# Mutating a minibinder against tRNA-specific adenosine deaminase

Target, tRNA-specific adenosine deaminase: MEDRKSDTKYMKMALEEAKKSGQAEEVPVGAILVKGDEVIARDHNRCIALNDPTAHAEILVLRKAGEILNNYRLNDTVMYVTAEPCPMCASAMVHSRISRLVFGAVEPKFGAVESRFKLLQDEGLNHKIEVSRGVLEEECAEILKDFFKERRGNLKEVRSSPAYAKASADKEFGELNR

Starting binder: QHPSLEELERMEREALQQLRSLNKQMVDVDDRQAERRQSGSATPETAAEAFAEMRRLEAEYDATLARLREVRRELQ

Predicted complex (target, then binder):
């Protein structure tokens, strides 16, 4: 059943995951995968924690879901993610055969669904994913805006230390990790 | 000593069942808090209780997932 209450409920859960990333100084993106009325997997961005440039919330959720469902094809599932997927994650979702993607905030610089690229609309793909956007869009955008605002303030206070050099490098690649 | 193939397969099924059960319990915690907020019965105390319960469930989930992965390594 396609219930707006259900999409809002699941996006709220994805937002709770995103908050965990922010508390760990990761870009705050969260995701869950649902089959029917069952949450199969949930996770958040962990690129810094895992030293893995591919450890986006979506990738981690797809991997967990494959383990839990004992199948690399995740048919009849819905991905909820707080930010528009990048090209890596959009392609991974096609490979996983999810049926539907729901995302909150657009990502103008690297978004691969509607913004920078339109990967899921390519006629050459062997699998089509239904897309819904804008669920809790303002809340999803706000958590990202607050995260980068705090990092900008912190950089002003620590410019004169070696930690500043590392934080500046991390900020330059933060949007790629999300 | 090492478990038989049958024992490993049982351990795998049990871990998977536990992971799905833990996911449902985490959803139930979220649902309960949502109902409390909607009915006006949410308090700082009920929010703290829900947060602590969620942390316990997440820790158990992580441990169970690690066990599933170890069992699968043995099955290889």
């Amino acid at each position: 059943m396609e219930d707006r209450k259900s999409d809002t409920k699941y996006m709220k859960m994805a937002l709770e995951e995103a908050k965990k990333s922010g508390q760990a100084e990761e870009v705050p993106v969260g995701a869950i995968l649902v089959k029917g009325d069952e949450v199969i997997a949930r996770d958040h961005n962990r690129c810094i924690a895992l030293n893995d440039p591919t450890a986006h919330a979506e990738i981690l959720v797809l991997r967990k879901a494959g383990e839990i469902l004992n199948n690399y094809r995740l048919n009849d599932t819905v991905m909820y993610v707080t930010a528009e997927p990048c090209p890596m994650c959009a392609s991974a979702m096609v490979h996983s055969r999810i049926s539907r993607l729901v995302f909150g905030a657009v990502e103008p610089k690297f978004g691969a669904v509607e913004s920078r690229f339109k990967l899921l609309q390519d006629e050459g793909l062997n699998h089509k994913i239904e897309v819904s956007r804008g669920v809790l869009e303002e809340e999803c955008a706000e958590i990202l805006k607050d995260f980068f605002k705090e990092r900008r303030g912190n950089l002003k206070e620590v410019r004169s230390s070696p930690a500043y050099a590392k934080a500046s490098a991390d900020k330059e690649f933060g949007e790629l990790n999300r | 000593q090492h478990p038989s193939l049958e024992e490993l397969e049982r351990m795998e099924r049990e871990a998977l069942q536990q992971l799905r059960s833990l996911n449902k319990q985490m959803v139930d915690v979220d649902d309960r808090q949502a109902e409390r907020r909607q009915s006006g019965s949410a308090t700082p105390e009920t929010a703290a209780e829900a947060f602590a319960e969620m942390r316990r469930l997440e820790a158990e989930y992580d441990a169970t997932l690690a066990r599933l992965r170890e069992v699968r390594r043995e099955l290889q």

All structures are computer models, and all binding effects are predicted from them rather than measured.

## Trial 1: Arg20Asp, Lys24Leu, Val27Asp, Asp30Glu

Q: Do these mutations strengthen, weaken or preserve binding relative to the incumbent, the best design so far (here the starting binder)?

A: They weaken it greatly, by this estimate, and no reliable pose emerges. In the incumbent's first helix, Arg20 forms a salt bridge with target Glu38, and Val27 rests against target Met13 and Val39. Aspartates plausibly bring repulsion to the first site and unwelcome charge to the second.

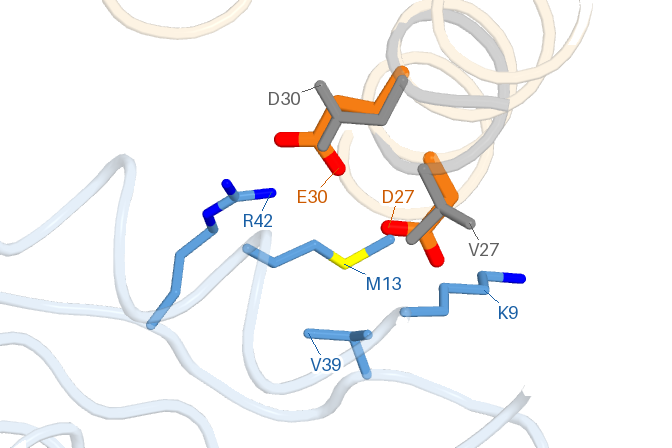
Val27Asp and Asp30Glu near target Met13, Val39 and Arg42, with old side chains gray, new ones orange and target residues blue. Each close-up shows one of several predicted models, with close polar atoms joined by dashes; only those that persist from model to model count as bonds in the text.

## Trial 2: Leu16Phe, Lys24Ala, Val27Ile, Arg69Lys

Q: Does this set improve or worsen binding?

A: It worsens predicted binding sharply, leaving the binder's placement uncertain. The incumbent's Leu16 lies against target Ile68, and its Arg69 pairs with target Glu67. The replacements at these sites and at Val27 keep the same broad chemistry, so shape may matter, but the contacts identify no culprit.

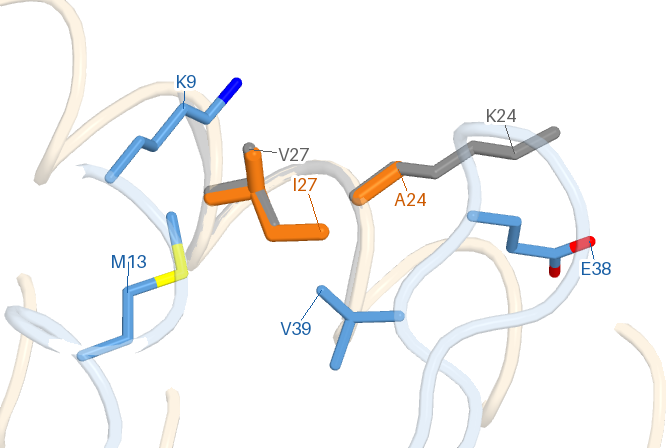
Val27Ile and Lys24Ala beside target Met13, Glu38 and Val39.

## Trial 3: Asp30Phe, Arg69Asp

Q: Would dropping this pair mean missing a better binder?

A: No; predicted binding declines steeply, without a dependable pose. The mutations remove the charges that pair binder Asp30 with target Arg42 and binder Arg69 with target Glu67. Aspartate at 69 may also repel that glutamate.

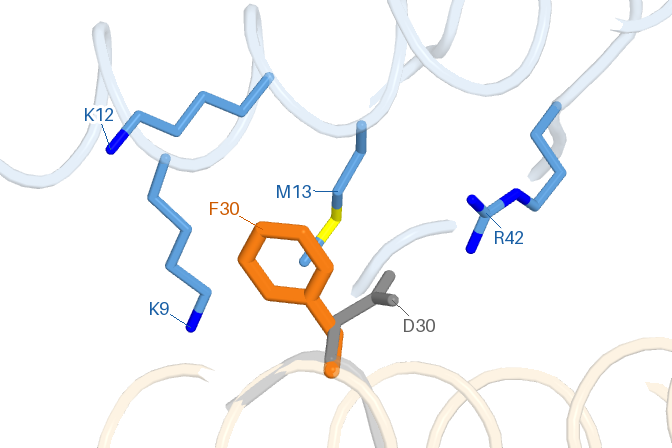
Asp30Phe with target Lys12, Met13 and Arg42.

## Trial 4: Arg20His, Asp30Glu

Q: Will these mutations let the binder engage the target more strongly?

A: No, less strongly in the model. Binder Glu30 preserves the salt bridge to target Arg42, whereas His20 trades the one to target Glu38 for a hydrogen bond and packing. Histidine is mostly uncharged, so lost attraction is the likelier cause, though neither mutation is isolated.

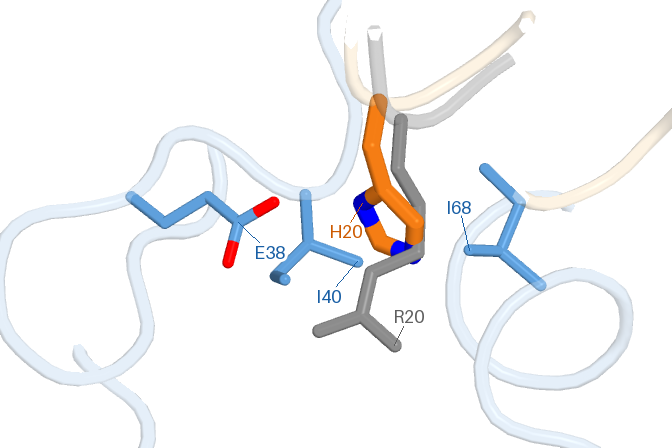
Arg20His with target Glu38, Ile40 and Ile68.

## Trial 5: Asn23Val, Val27His, Leu68Arg, Arg72Ser

Q: What is your best estimate of this set's effect on binding?

A: A severe weakening, with no credible predicted arrangement. Binder Asn23 hydrogen-bonds to the backbone of target strand residues Val39 and Ile40, which valine's side chain cannot do. Serine is probably too short to replace Arg72's bond to the backbone of target Glu67.

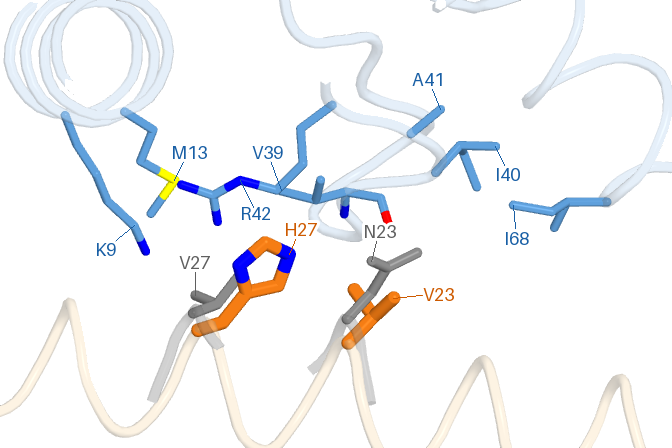
Val27His and Asn23Val near target Met13, Val39 and Ile40.

## Trial 6: Arg20Asn, Asn23Leu

Q: Does this pair raise or lower affinity for the target?

A: It lowers affinity greatly, the model predicts, and the docking becomes uncertain. Asparagine lacks the charge to pair with target Glu38, and leucine cannot hydrogen-bond to target Val39 and Ile40. Together they probably loosen the hold on that strand.

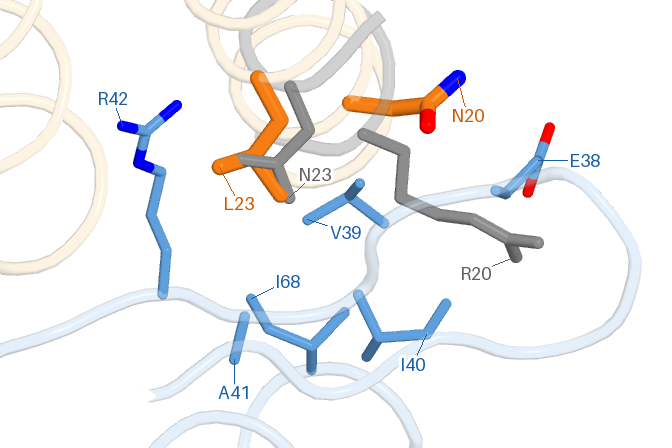
Asn23Leu and Arg20Asn alongside target Glu38, Val39 and Ile40.

## Trial 7: Asp30Ile, Glu58Ile, Leu68Asn, Arg72Glu

Q: Would skipping this variant overlook a better binder?

A: No; expected binding falls heavily, and no pose is convincing. The isoleucines give up Asp30's salt bridge to target Arg42 and Glu58's to target Lys20. Binder Glu72 also brings negative charge toward target Glu67, possibly adding repulsion.

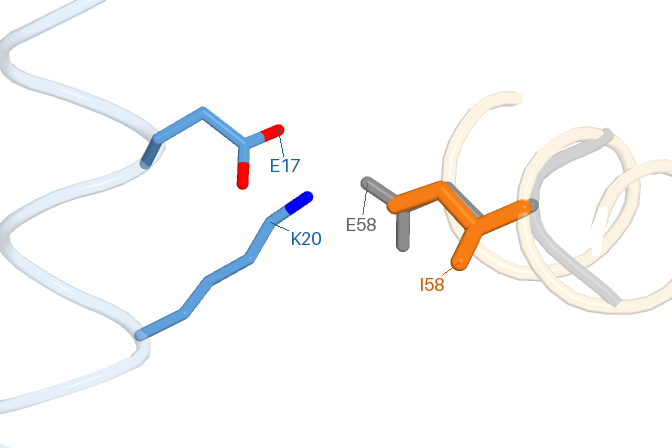
Glu58Ile facing target Glu17 and Lys20.

## Trial 8: Leu16Arg, Arg69Asn

Q: Will this pair tighten the binder's hold?

A: No, the predicted hold is far looser, with no trustworthy placement. Arginine puts charge where Leu16 meets hydrophobic target Ile68, while asparagine removes the charge that attracts target Glu67. Either could be responsible.

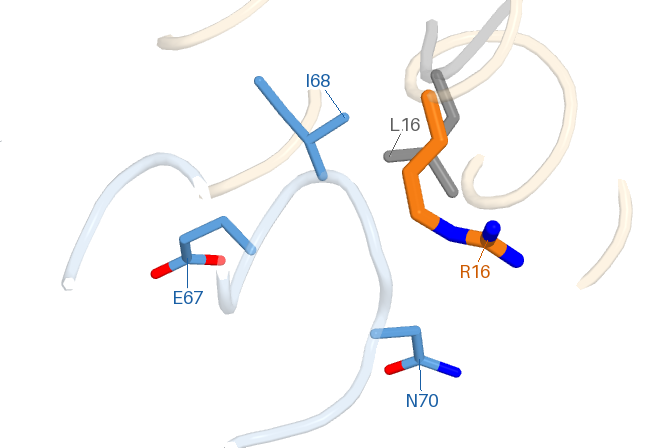
Leu16Arg near target Glu67, Ile68 and Asn70.

## Trial 9: Leu68Tyr, Arg69Asn

Q: Do you estimate stronger, weaker or unchanged binding?

A: Far weaker, by this estimate, and the pose is unresolved. Binder Leu68 only grazes target Glu67, whereas Arg69 forms a salt bridge with it. Sharing Arg69Asn with trial 8 makes that mutation a suspect, but it is never tested alone.

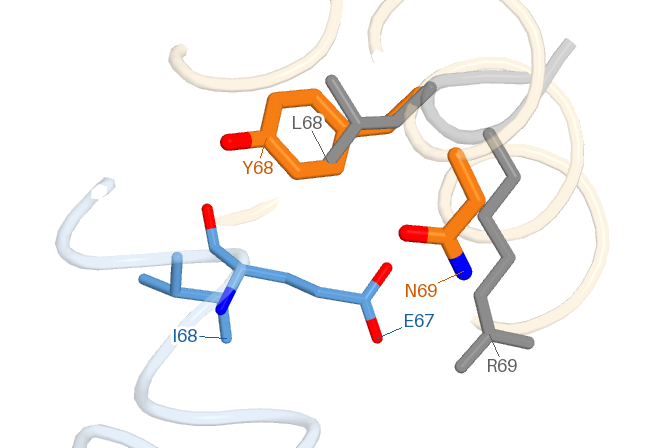
Arg69Asn and Leu68Tyr beside target Glu67 and Ile68.

## Trial 10: Asn23Ser, Val27Gly, Asp31Glu, Tyr61Phe

Q: Do these mutations help or hurt binding?

A: Neither; they look neutral in the model, so the incumbent stays. Binder Ser23 keeps only the backbone bond to target Val39, Gly27 gives up most packing, and Glu31 loses the salt bridge to target Lys9. Compensation may come from binder Phe61 settling against target Ile68 and binder Arg37 pairing with target Glu16.

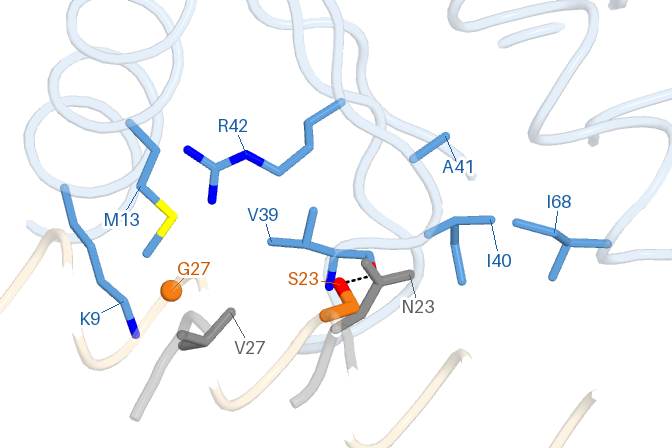
Asn23Ser and Val27Gly with target Met13, Val39 and Ile40.

## Trial 11: Asp31Pro, Leu68Asp

Q: Would discarding this pair cost us a better binder?

A: No; computed binding drops sharply, with no settled pose. Proline forfeits Asp31's salt bridge to target Lys9 and may distort the first helix. Binder Asp68 could also repel target Glu67.

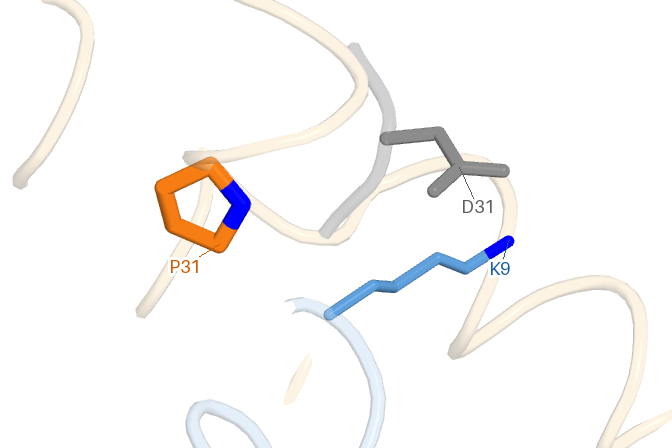
Asp31Pro opposite target Lys9.

## Trial 12: Asn23Gly, Lys24Ser

Q: Will this variant engage the target more strongly?

A: No, much less strongly by prediction, and its position is uncertain. Binder Lys24 has no lasting target contact, which points toward losing Asn23's bonds to the target backbone. Both replacements may also destabilize the helix.

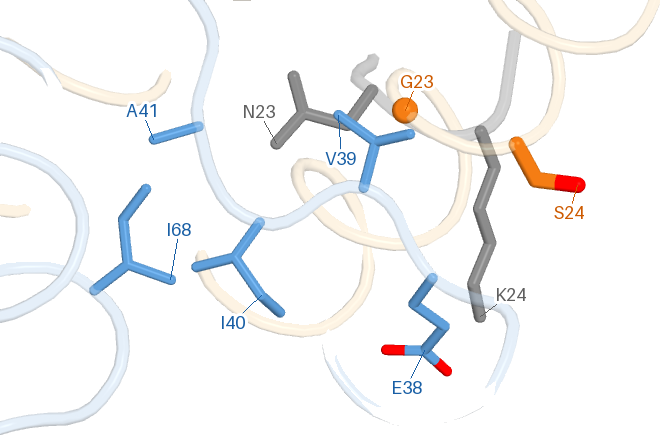
Asn23Gly and Lys24Ser near target Glu38, Val39 and Ile40.

## Trial 13: Met26Tyr, Asp30Phe, Phe51Tyr, Leu65Tyr

Q: Does this set strengthen, weaken or preserve binding?

A: It strengthens binding, by this estimate, and becomes the incumbent. Where Met26 only brushed target Arg42, Tyr26 packs against it and target Met13. Phe30 trades a salt bridge for packing on target Lys12 and Met13, while target Arg42 gains binder Asn23 and Glu58 as partners. Tyr65 keeps Leu65's contact with target Lys64 and adds packing and a hydrogen bond to target Glu67; Tyr51 just reaches target Glu16.

Broad rings plausibly suit methionine and the hydrocarbon stems of charged side chains, though no mutation earns sole credit. Asp30Phe also appears in trial 3, so that decline probably reflects Arg69Asp or the different surroundings.

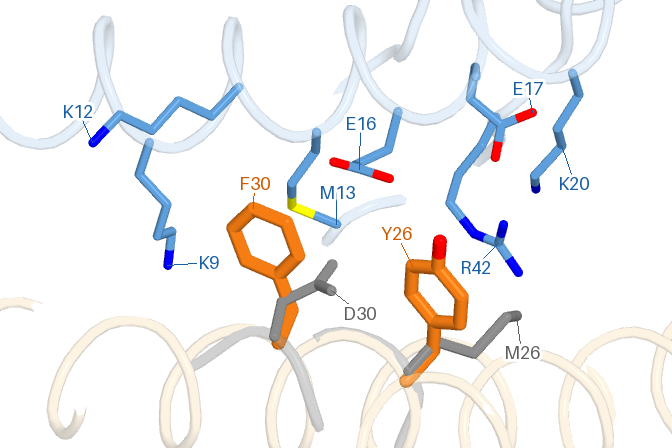
Asp30Phe and Met26Tyr with target Lys12, Met13 and Arg42.

## Trial 14: Leu16Glu, Val27Pro, Glu58His, Arg72His

Q: Do these mutations improve or worsen binding?

A: They worsen predicted binding greatly, leaving no reliable pose. Glutamate puts charge against target Ile68, proline may kink the first helix, and His58 gives up salt bridges to target Lys20 and Arg42. Their shares cannot be separated.

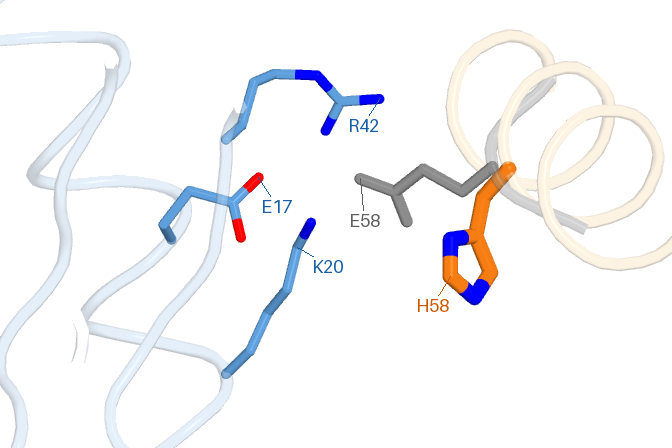
Glu58His facing target Glu17, Lys20 and Arg42.

## Trial 15: Phe30Leu, Tyr51Leu

Q: Would leaving this pair out mean missing a better binder?

A: No; modelled binding declines steeply. Binder Leu30 retains target Met13 but loses Lys12, and Leu51 no longer reaches target Glu16. Binder Asn23 also loses its bond to target Ile40, and Tyr26 leaves target Arg42. Despite some new packing elsewhere, this suggests the rings help seat the binder.

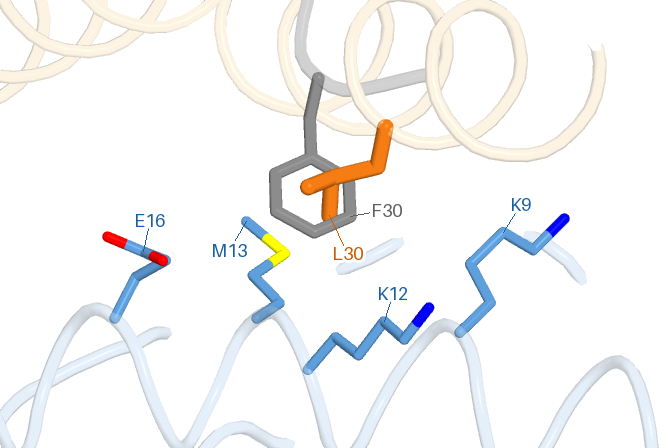
Phe30Leu near target Lys12, Met13 and Glu16.

## Trial 16: Glu58Thr, Tyr61Phe

Q: Will this pair let the binder hold on more strongly?

A: Yes, more strongly in the model, making it the new incumbent. Binder Glu58 pairs with target Lys20 and Arg42 but sits close to the like-charged target Glu17. Neutral Thr58 hydrogen-bonds to both partners, presumably without that repulsion. Phe61 turns tyrosine's glancing contact into packing against target Lys64 and Ile68, and binder Arg72 gains a salt bridge to target Glu67. Neither mutation is isolated, and Tyr61Phe also appears in the neutral trial 10.

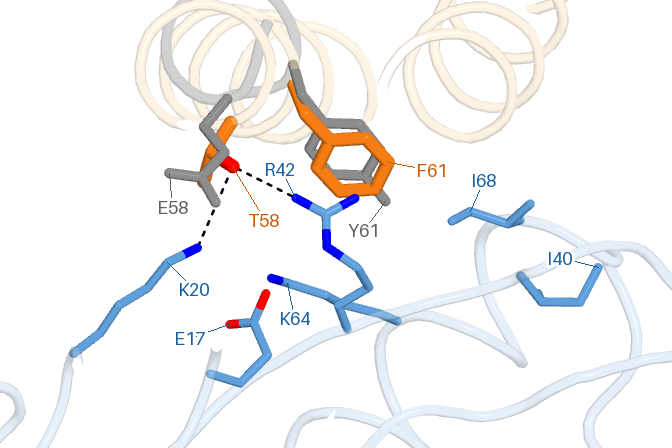
Glu58Thr and Tyr61Phe with target Glu17, Lys20, Arg42 and Ile68.

## Trial 17: Glu9Lys, Tyr26Phe, Asp31Glu, Arg72Glu

Q: How would you estimate this set changes binding?

A: It weakens binding considerably, by this estimate. Binder Glu72 replaces attraction to target Glu67 with a like charge, and Phe26 keeps target Arg42 but loses Met13. These seem the likeliest causes, since binder Glu31 still pairs with target Lys9 and binder position 9 stays clear of the target.

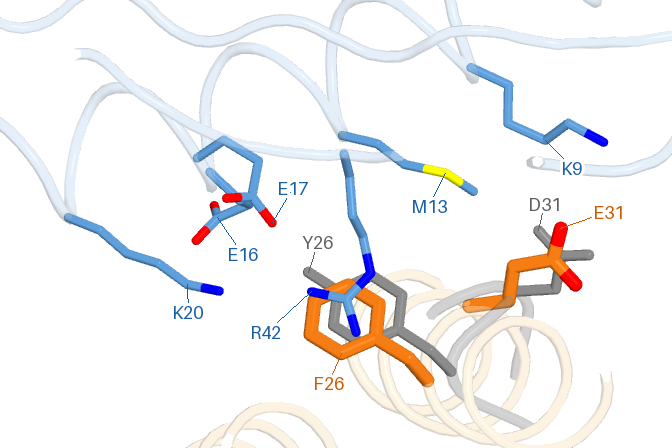
Tyr26Phe and Asp31Glu near target Lys9, Met13 and Arg42.

## Trial 18: Val27Lys, Phe30Asn

Q: Can you tell me whether this pair improves or worsens binding?

A: It worsens binding sharply, the model predicts. Binder Lys27 keeps target Val39 and adds target Tyr10, but Asn30 holds only target Met13, losing Lys12 as leucine does. Binder Arg37 also approaches positive target Lys12. Lost ring coverage and added repulsion may both contribute.

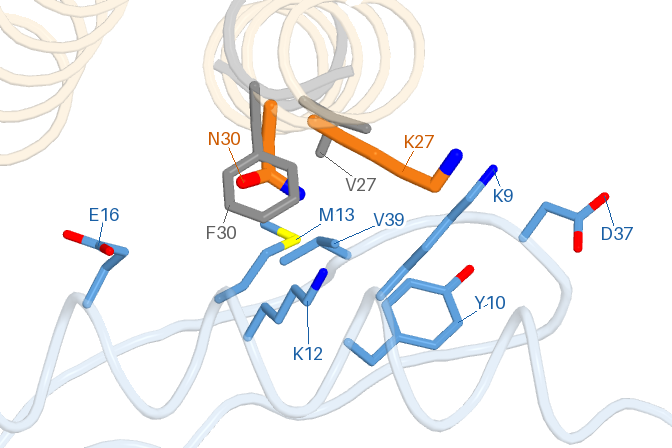
Val27Lys and Phe30Asn with target Tyr10, Lys12, Met13 and Val39.

## What this target wants from a binder

The best design comes from trial 16 and carries Met26Tyr, Asp30Phe, Phe51Tyr, Glu58Thr, Tyr61Phe and Leu65Tyr. It is predicted to bind far better than the start, with a confidently modelled interface.

Final binder: QHPSLEELERMEREALQQLRSLNKQYVDVFDRQAERRQSGSATPETAAEAYAEMRRLTAEFDATYARLREVRRELQ

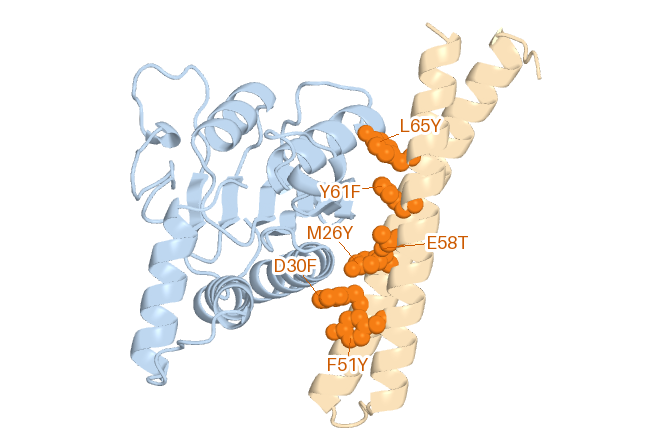
The final complex, with the target pale blue, the binder pale orange and mutated side chains as orange spheres.

Although the mutations always come in groups, the predictions favor aromatic coverage: binder Tyr26 and Phe30 over target Lys12, Met13 and Arg42, and binder Phe61 and Tyr65 over target Lys64, Glu67 and Ile68. Binder Leu16 and Leu19 add hydrophobic packing on target Ile68, as Val27 does on target Val39.

They also favor well-placed polar groups: binder Asn23 on the target strand's backbone, Tyr51 at target Glu16, and neutral Thr58 between target Lys20 and Arg42. Binder Arg20, Asp31 and Arg72 supply opposite charges for target Glu38, Lys9 and Glu67, respectively.

The predictions argue against acids facing target Glu38 or Glu67, charges at binder positions 16 and 27, prolines in the first helix, side chains at 23 that cannot hydrogen-bond, and shrinking Phe30. Binder Arg69 also seems worth keeping: it is not among the final contacts, but every variant replacing it has much weaker predicted binding.